Side-chain replacements in a minibinder against Protein yippee-like

The starting design is a helical minibinder of 78 residues, which lays its second and fourth helices against a surface made largely of loops on Protein yippee-like from Pentapetalae. Computation, rather than experiment, lies behind every structure and every statement about binding given here.

Target sequence: MHSVAVCFTAIFGSSFGGCRNQVSLHDDIIAKTFQGRYGRGFLFSHAMNIVVGPKEDRHLMTGLHTVADVYCGDCHEVLGWKYERAYEASQKYKEGKFILEKSKIVMENW

Starting binder sequence: QNYPSKVVKELKAKLLRVIKNIEEYPELVGVVKNFVKIAKEEEQLNKLYDIVMAFIKGKISMDEIYDKLEDLYKELQQ

The two are predicted to dock like this:
Amino acid sequence: MHSVAVCFTAIFGSSFGGCRNQVSLHDDIIAKTFQGRYGRGFLFSHAMNIVVGPKEDRHLMTGLHTVADVYCGDCHEVLGWKYERAYEASQKYKEGKFILEKSKIVMENW
Amino acid sequence: QNYPSKVVKELKAKLLRVIKNIEEYPELVGVVKNFVKIAKEEEQLNKLYDIVMAFIKGKISMDEIYDKLEDLYKELQQ
Repeated sequence: MHSVAVCFTAIFGSSFGGCRNQVSLHDDIIAKTFQGRYGRGFLFSHAMNIVVGPKEDRHLMTGLHTVADVYCGDCHEVLGWKYERAYEASQKYKEGKFILEKSKIVMENW
Repeated sequence: QNYPSKVVKELKAKLLRVIKNIEEYPELVGVVKNFVKIAKEEEQLNKLYDIVMAFIKGKISMDEIYDKLEDLYKELQQ
């Protein structure tokens, strides 16, 4: 019934399957229309089984943010980023949230 | 009305009012606000307005508006 977001990246160059590490829940999606590094991404309120990397400042289309890349805890591919700080008042709702790239995840029924 | 900076100011104000029509998309609102802030020329603001209005009128999809905004952002950064 409820879907989970799982990491879906190639392992050892395989054209089939990929990492199936659960990294979030469908119910944790806040928005589906965010822009990530390589296209569209989903904004999630929570992420699991991931590693948060170093903080860095980025100039996004929405203005300056401090972000940290988010890596799959199993396959170590970059999946998106965590919003550590937003410098524009209208963007503060993103703080503590995660964008996960649409191309790096799939929704699975579990 | 007769000076470029007045026309730019009026376009910026117009764009900020249009945000009410897209409030259900907070990321898109953030993009429009930032572009209004950093745009310096009337043509940049006209392009932004045309893109946003095409979306509001249903002429382009969510994926299409982000593609167009990304292209405009590259111009704004030059």

On binder helix 2, Glu27 rests against target Phe34 and Thr62 and forms a salt bridge with target Lys94, while binder Lys37 pairs with target Glu88. On helix 4, Met62 meets target Thr33 and Asp63 pairs with target Arg40. The binder's Val31, Asn34, Phe35, Tyr66, Glu70 and Tyr73 gather around target Met61. Each mutant is made from, and compared with, the best design so far, called the baseline; all replacements are in the binder.

1. With Leu16Asn and Ile65Ala, the modelled complex seems more tightly bound. Neither position, on helix 1 and helix 4 respectively, holds a steady contact with the target before or after, so the contacts do not explain the gain. Both replacements enter the baseline.

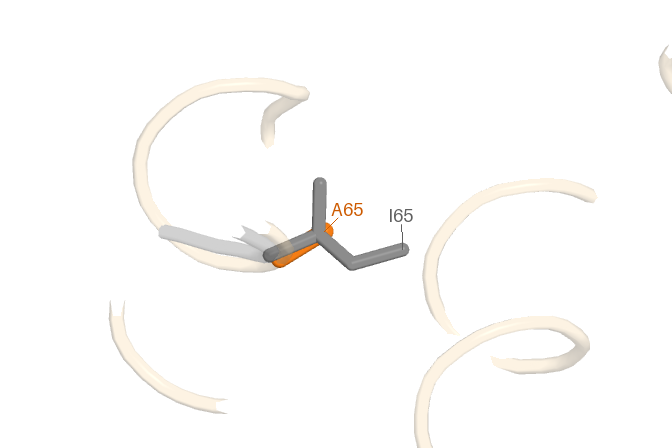
Ile65Ala is shown with the old side chain gray and the new one orange; target residues, blue in close-ups, are too distant to be drawn here. Only one of the repeated predictions is pictured each time, with dashes for its possible hydrogen bonds; the discussion ignores those that don't recur across predictions.

2. For Asn21Arg, Pro26Ile and Met62Glu, the predicted binding outlook is positive. On helix 2, Pro26 reaches only target Tyr93, whereas isoleucine also lies against target Ala31 and Phe34. Position 21 stays off the interface, and Glu62 keeps methionine's contact with target Thr33. Elsewhere, binder Glu70 gains a hydrogen bond to target Gln35, and a backbone hydrogen bond between binder Asp63 and target Arg40 disappears. Fuller hydrophobic packing by Ile26 is a plausible cause, though not an isolated one. All three replacements are carried forward.

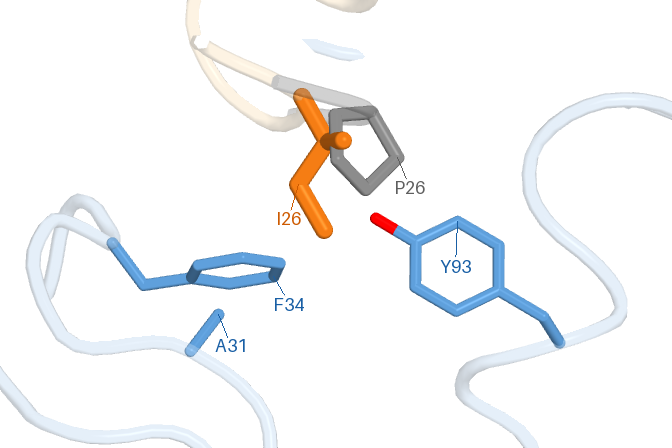
Pro26Ile is shown with target Ala31, Phe34 and Tyr93.

3. After Gln77Glu, the binder is expected to match the baseline in affinity. Either side chain, at the end of helix 4, only grazes target His59, so the added charge probably has little to act on. The baseline is unchanged.

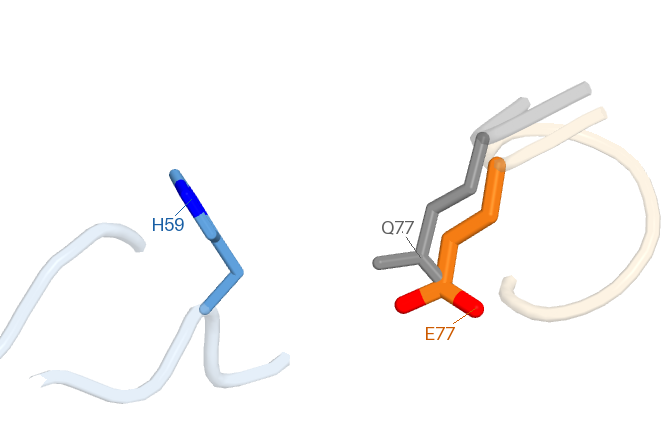
Gln77Glu is shown beside target His59.

4. With Ile26Pro and Lys40Arg, the modelled complex seems more loosely bound. Proline keeps target Tyr93 but gives up target Ala31 and Phe34, although binder Glu27 gains contact with target Thr62. Binder position 40, in a loop, has no lasting contact in either form. The reversal supports the inference that isoleucine's wider reach matters, and Ile26 stays.

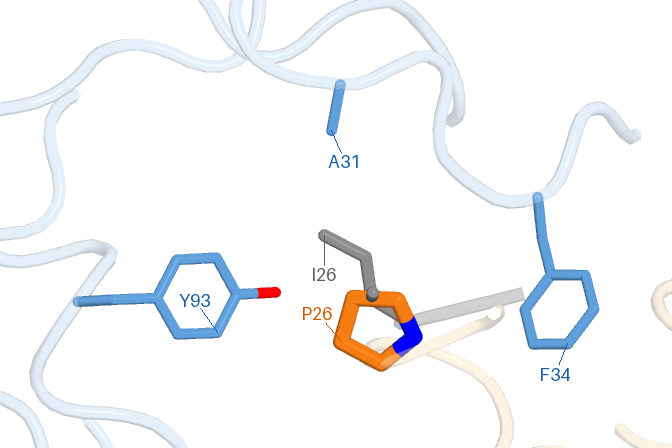
Ile26Pro is shown with target Ala31, Phe34 and Tyr93.

5. For Tyr66Asp and Tyr73Phe, the predicted binding outlook is strongly negative. On baseline helix 4, Tyr66 lies against target Gln35, Arg40 and Met61, and Tyr73 hydrogen-bonds to the backbone of target His59 and Leu60. The mutant cannot be placed reliably, so its contacts are unknown. Losing the ring at 66, the hydroxyl at 73, or both could be responsible.

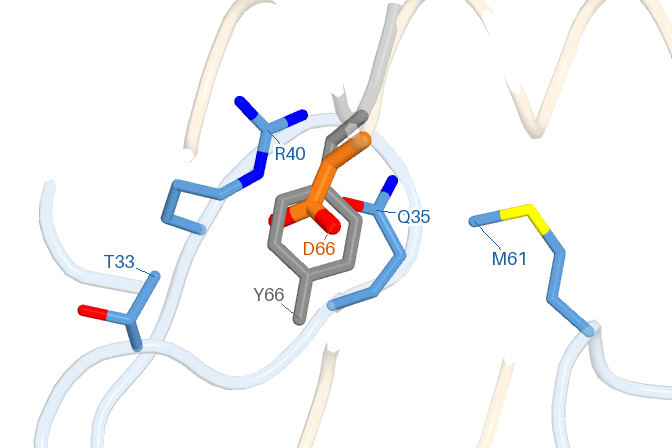
Tyr66Asp, laid onto the earlier design's pose, is shown with target Thr33, Gln35, Arg40 and Met61.

6. After Glu27Asp, Asp63Lys and Asp67Glu, the binder is expected to lose affinity. The shorter Asp27 retains contact with target Phe34 and a hydrogen bond to the backbone of target Gln35, but loses the salt bridge to target Lys94. On helix 4, both original aspartates pair with target Arg40, and neither successor does. Lost charge pairing probably explains the result, though each site's share is unresolved.

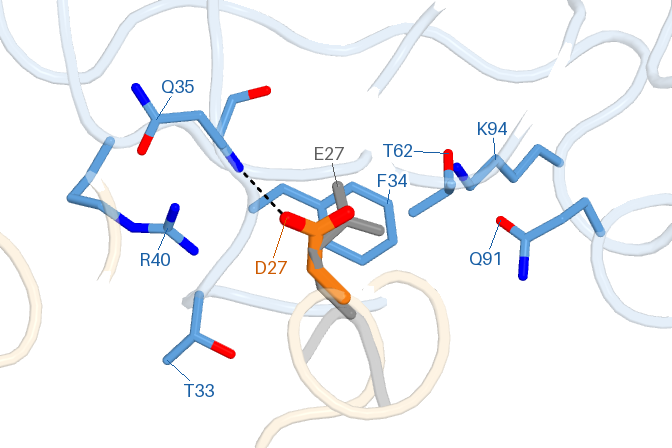
Glu27Asp is shown among target residues including Phe34, Gln35 and Lys94.

7. With Glu62Thr, Glu70Ser and Tyr73Trp, the computed complex seems less tightly bound. Tryptophan still covers target His59, Leu60 and Met61 but lacks tyrosine's hydrogen bonds to the backbone. Ser70 loses the bond to target Gln35 and scarcely reaches target Met61, while binder Thr62 shifts from target Thr33 to Phe34 and Arg40. Neighbouring contacts also rearrange, with binder Ile26 leaving target Phe34 and Tyr93 and binder Asp67 leaving target Arg40, so no single cause stands out.

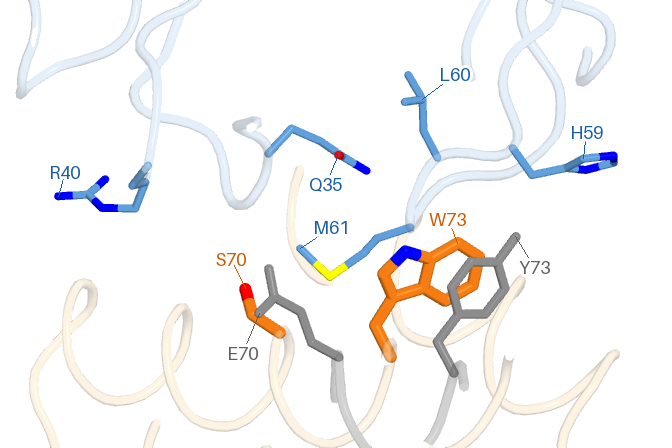
Tyr73Trp and Glu70Ser are shown with target Gln35, Arg40, His59, Leu60 and Met61.

8. For Glu27Ser and Asp67Thr, the computed binding outlook is sharply negative. Serine still touches target Phe34 and bonds to the target backbone at Thr33 instead of Gln35, but the salt bridge to target Lys94 is gone. Thr67 likewise forfeits the pairing with target Arg40. Small neutral side chains appear to be poor substitutes for acids facing these basic residues.

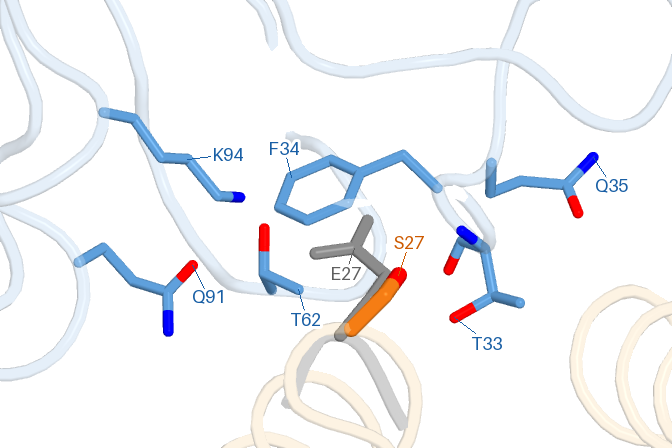
Glu27Ser is shown among target residues including Thr33, Phe34 and Lys94.

9. After Ile26Val, Glu27Gln and Lys37Glu, a large loss in affinity is predicted. The smaller Val26 keeps only target Tyr93. Gln27 trades the salt bridge with target Lys94 for a hydrogen bond and releases the backbone of target Gln35, and Glu37 brings a like charge near target Glu88. Reduced packing, weaker attraction and repulsion may all contribute.

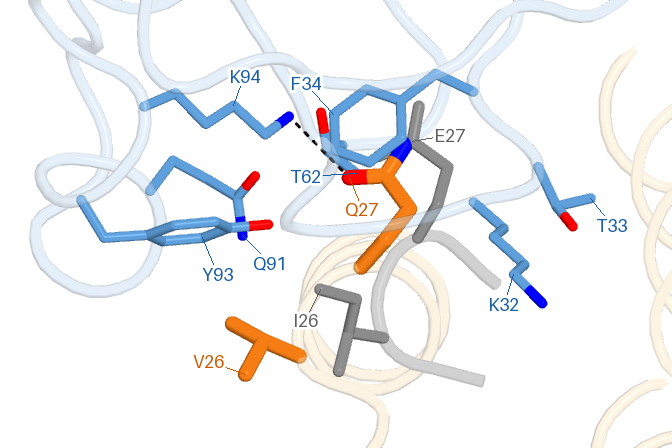
Glu27Gln and Ile26Val are shown among target residues including Phe34, Tyr93 and Lys94.

10. With Glu62Gln and Glu70Leu, the modelled complex seems more loosely held. Gln62 preserves the contact with target Thr33. Leu70 lies against target Gln35 and Met61, but its side chain cannot make glutamate's hydrogen bond to the former, and binder Ile26 slips off target Phe34. Either loss could account for the decline.

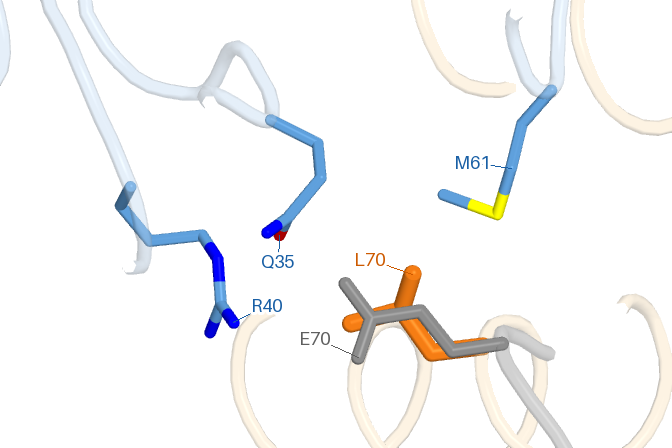
Glu70Leu is shown with target Gln35, Arg40 and Met61.

11. For Glu27His, the predicted binding outlook is strongly negative. Histidine stays against target Phe34 but engages neither target Lys94 nor the backbone of target Gln35. Binder Ile26 also loses target Phe34, and a new bond from binder Asn34 to the backbone of target Leu60 evidently does not compensate. This lone replacement ties a large effect directly to position 27.

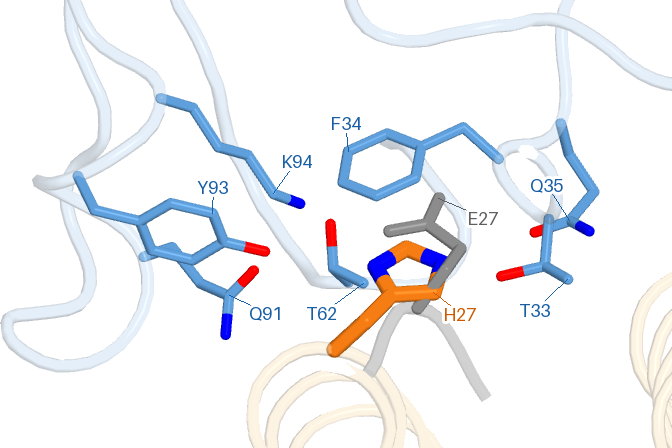
Glu27His is shown among target residues including Phe34, Gln35 and Lys94.

12. After Glu27Met, the binder is expected to fall far below the baseline in affinity. Methionine settles against target Phe34 and Thr62 without glutamate's polar interactions. Binder Ile26 and Tyr66 lose target Phe34 and Met61, respectively, and binder Glu70 loses its bond to target Gln35. Similar length apparently cannot make up for a missing carboxylate.

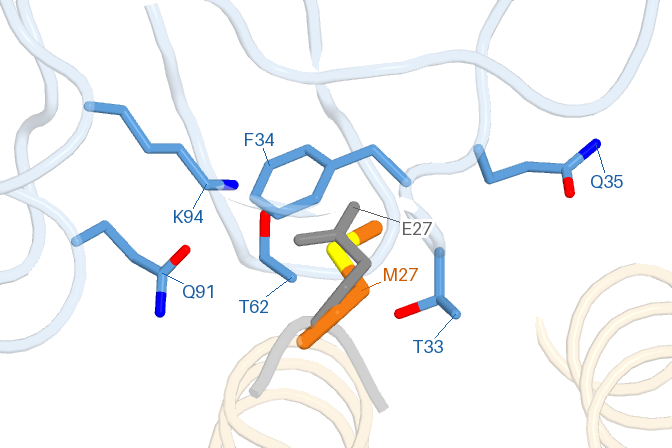
Glu27Met is shown among target residues including Phe34, Thr62 and Lys94.

13. With Ile26Met, Glu27Asp and Asn34Leu, the complex is predicted to be far more loosely bound. No dependable pose emerges, so any explanation rests on the baseline. There, binder Asn34 touches target Met61 and Thr62 and bonds to the backbone of the former, which a leucine side chain cannot do. The other replacements may also disturb the contacts around target Phe34 and Lys94.

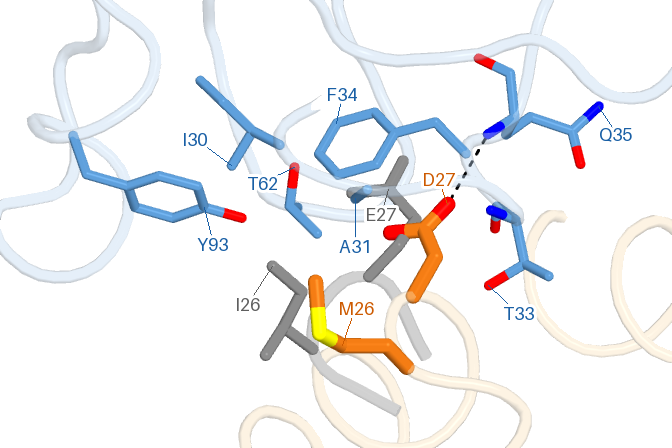
Glu27Asp and Ile26Met are shown among target residues including Ala31, Phe34 and Tyr93.

14. For Asp63Phe, the computed binding outlook is negative. The ring finds target Gly39 but sacrifices the salt bridge with target Arg40. Binder Asp67 loses its own bridge to that arginine, binder Tyr66 leaves target Met61, and binder Glu70 no longer bonds to target Gln35. The aspartate may therefore help to seat this stretch of helix 4.

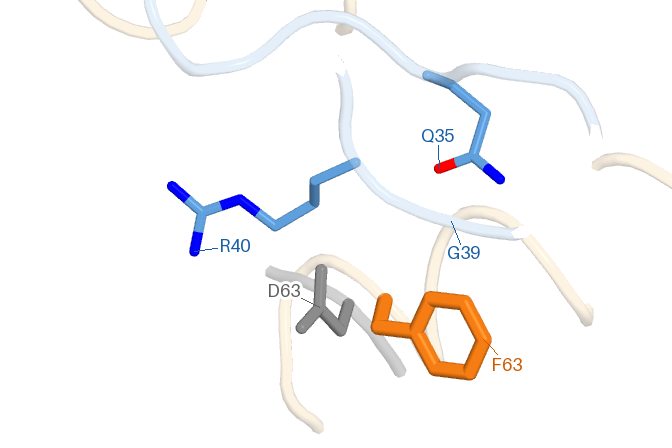
Asp63Phe is shown with target Gln35, Gly39 and Arg40.

15. After Lys37Gln, predicted affinity is about level with the baseline. The salt bridge to target Glu88 gives way to a glancing contact, which suggests that this pair contributes little, perhaps because water competes for both charges. Lys37 is retained.

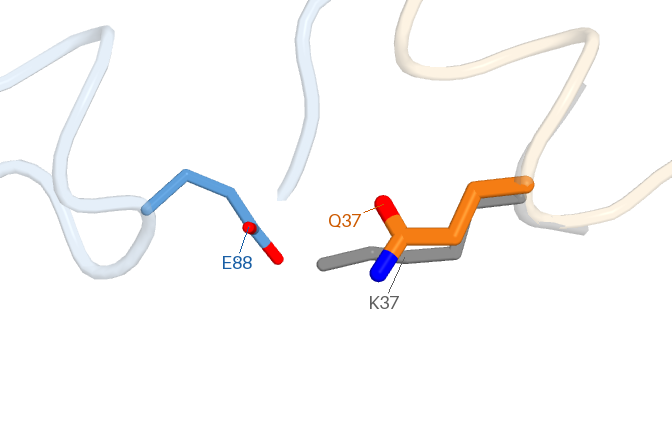
Lys37Gln is shown beside target Glu88.

16. With Glu27Tyr, the modelled complex seems much more loosely bound. The binder's placement is too uncertain to assign contacts. Tyrosine lacks the charge that pairs with target Lys94, and its bulk may also fit poorly beside target Phe34.

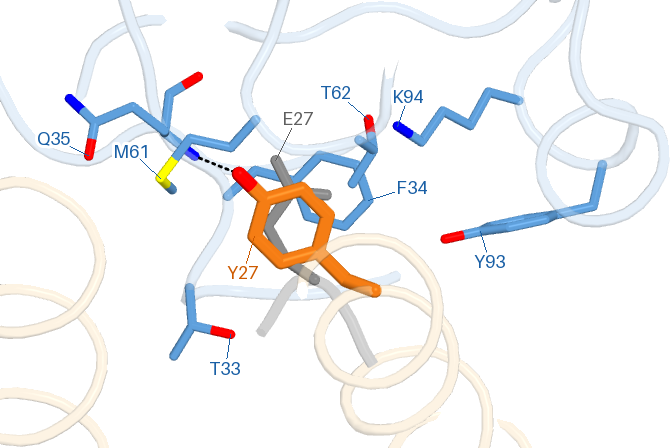
Glu27Tyr is shown among target residues including Phe34, Gln35 and Lys94.

17. For Tyr66Phe, the predicted binding outlook is positive. The ring keeps target Gln35 and Arg40 and exchanges target Met61 for Thr33. Tyrosine makes no hydrogen bond to the target in the baseline, so removing its hydroxyl may spare the cost of burying an unpaired polar group or let the ring settle better. Phe66 joins the baseline.

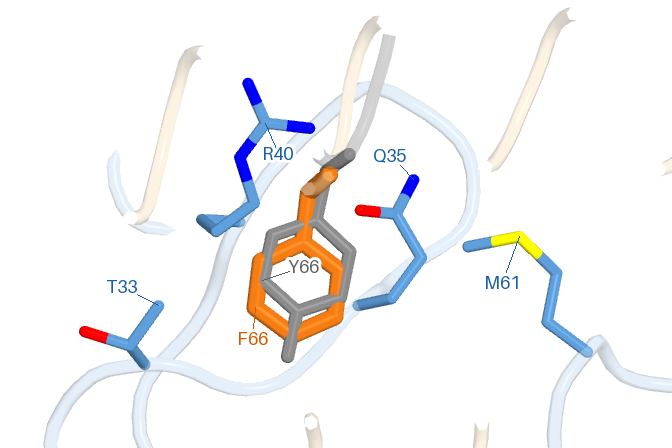
Tyr66Phe is shown with target Thr33, Gln35, Arg40 and Met61.

18. After Lys37Gln, Asp63His and Tyr73Met, the binder is expected to suffer a large loss in affinity. No trustworthy pose is obtained. Histidine removes an acid facing target Arg40, and methionine cannot reproduce tyrosine's bonds to the backbone of target His59 and Leu60. Since Lys37Gln alone is about neutral in mutant 15, the other two replacements are the likelier causes.

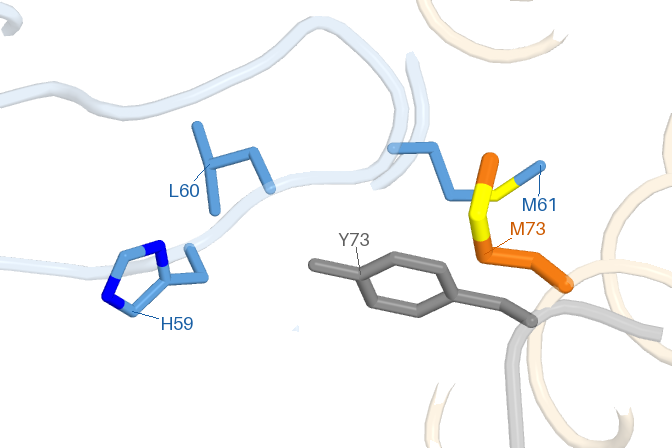
Tyr73Met is shown with target His59, Leu60 and Met61.

The best design overall is mutant 17, which carries Leu16Asn, Asn21Arg, Pro26Ile, Met62Glu, Ile65Ala and Tyr66Phe. It is predicted to bind far better than the starting design, and its interface is modelled with confidence.

Final binder sequence: QNYPSKVVKELKAKLNRVIKRIEEYIELVGVVKNFVKIAKEEEQLNKLYDIVMAFIKGKISEDEAFDKLEDLYKELQQ

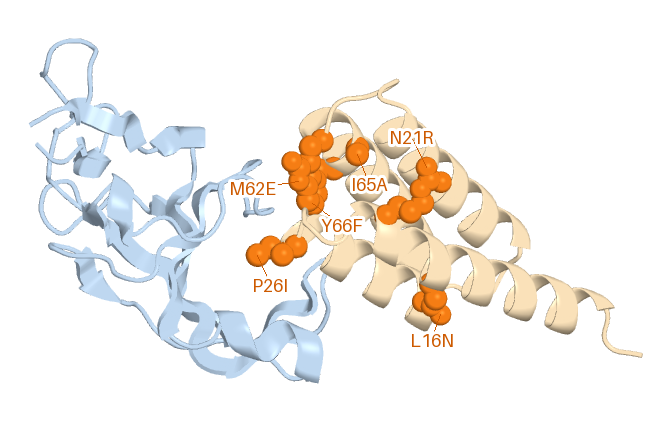
The whole final complex is shown with the target pale blue, the binder pale orange, and side chains that differ from the start as orange spheres.

The predictions favor a binder that meets this target's basic residues with acids. The clearest preference is glutamate at binder position 27, which engages target Lys94, Phe34 and the Gln35 backbone. Aspartates at 63 and 67 suit target Arg40, although only 63 is tested alone. For packing, the predictions favor isoleucine at 26, across target Ala31, Phe34 and Tyr93, and phenylalanine at 66.

Around target Met61, the favored arrangement keeps binder Asn34 and Tyr73 bonded to the target backbone, with binder Glu70 alongside; this evidence comes from combined replacements, and the binder's nonpolar Val31 and Phe35 are untested. Binder position 37 tolerates glutamine, but an acid there risks repelling target Glu88. The changes to avoid, as computed, are shrinking Ile26, removing the ring at 66 or the hydroxyl at 73, withdrawing the acids from target Arg40 and, above all, replacing binder Glu27.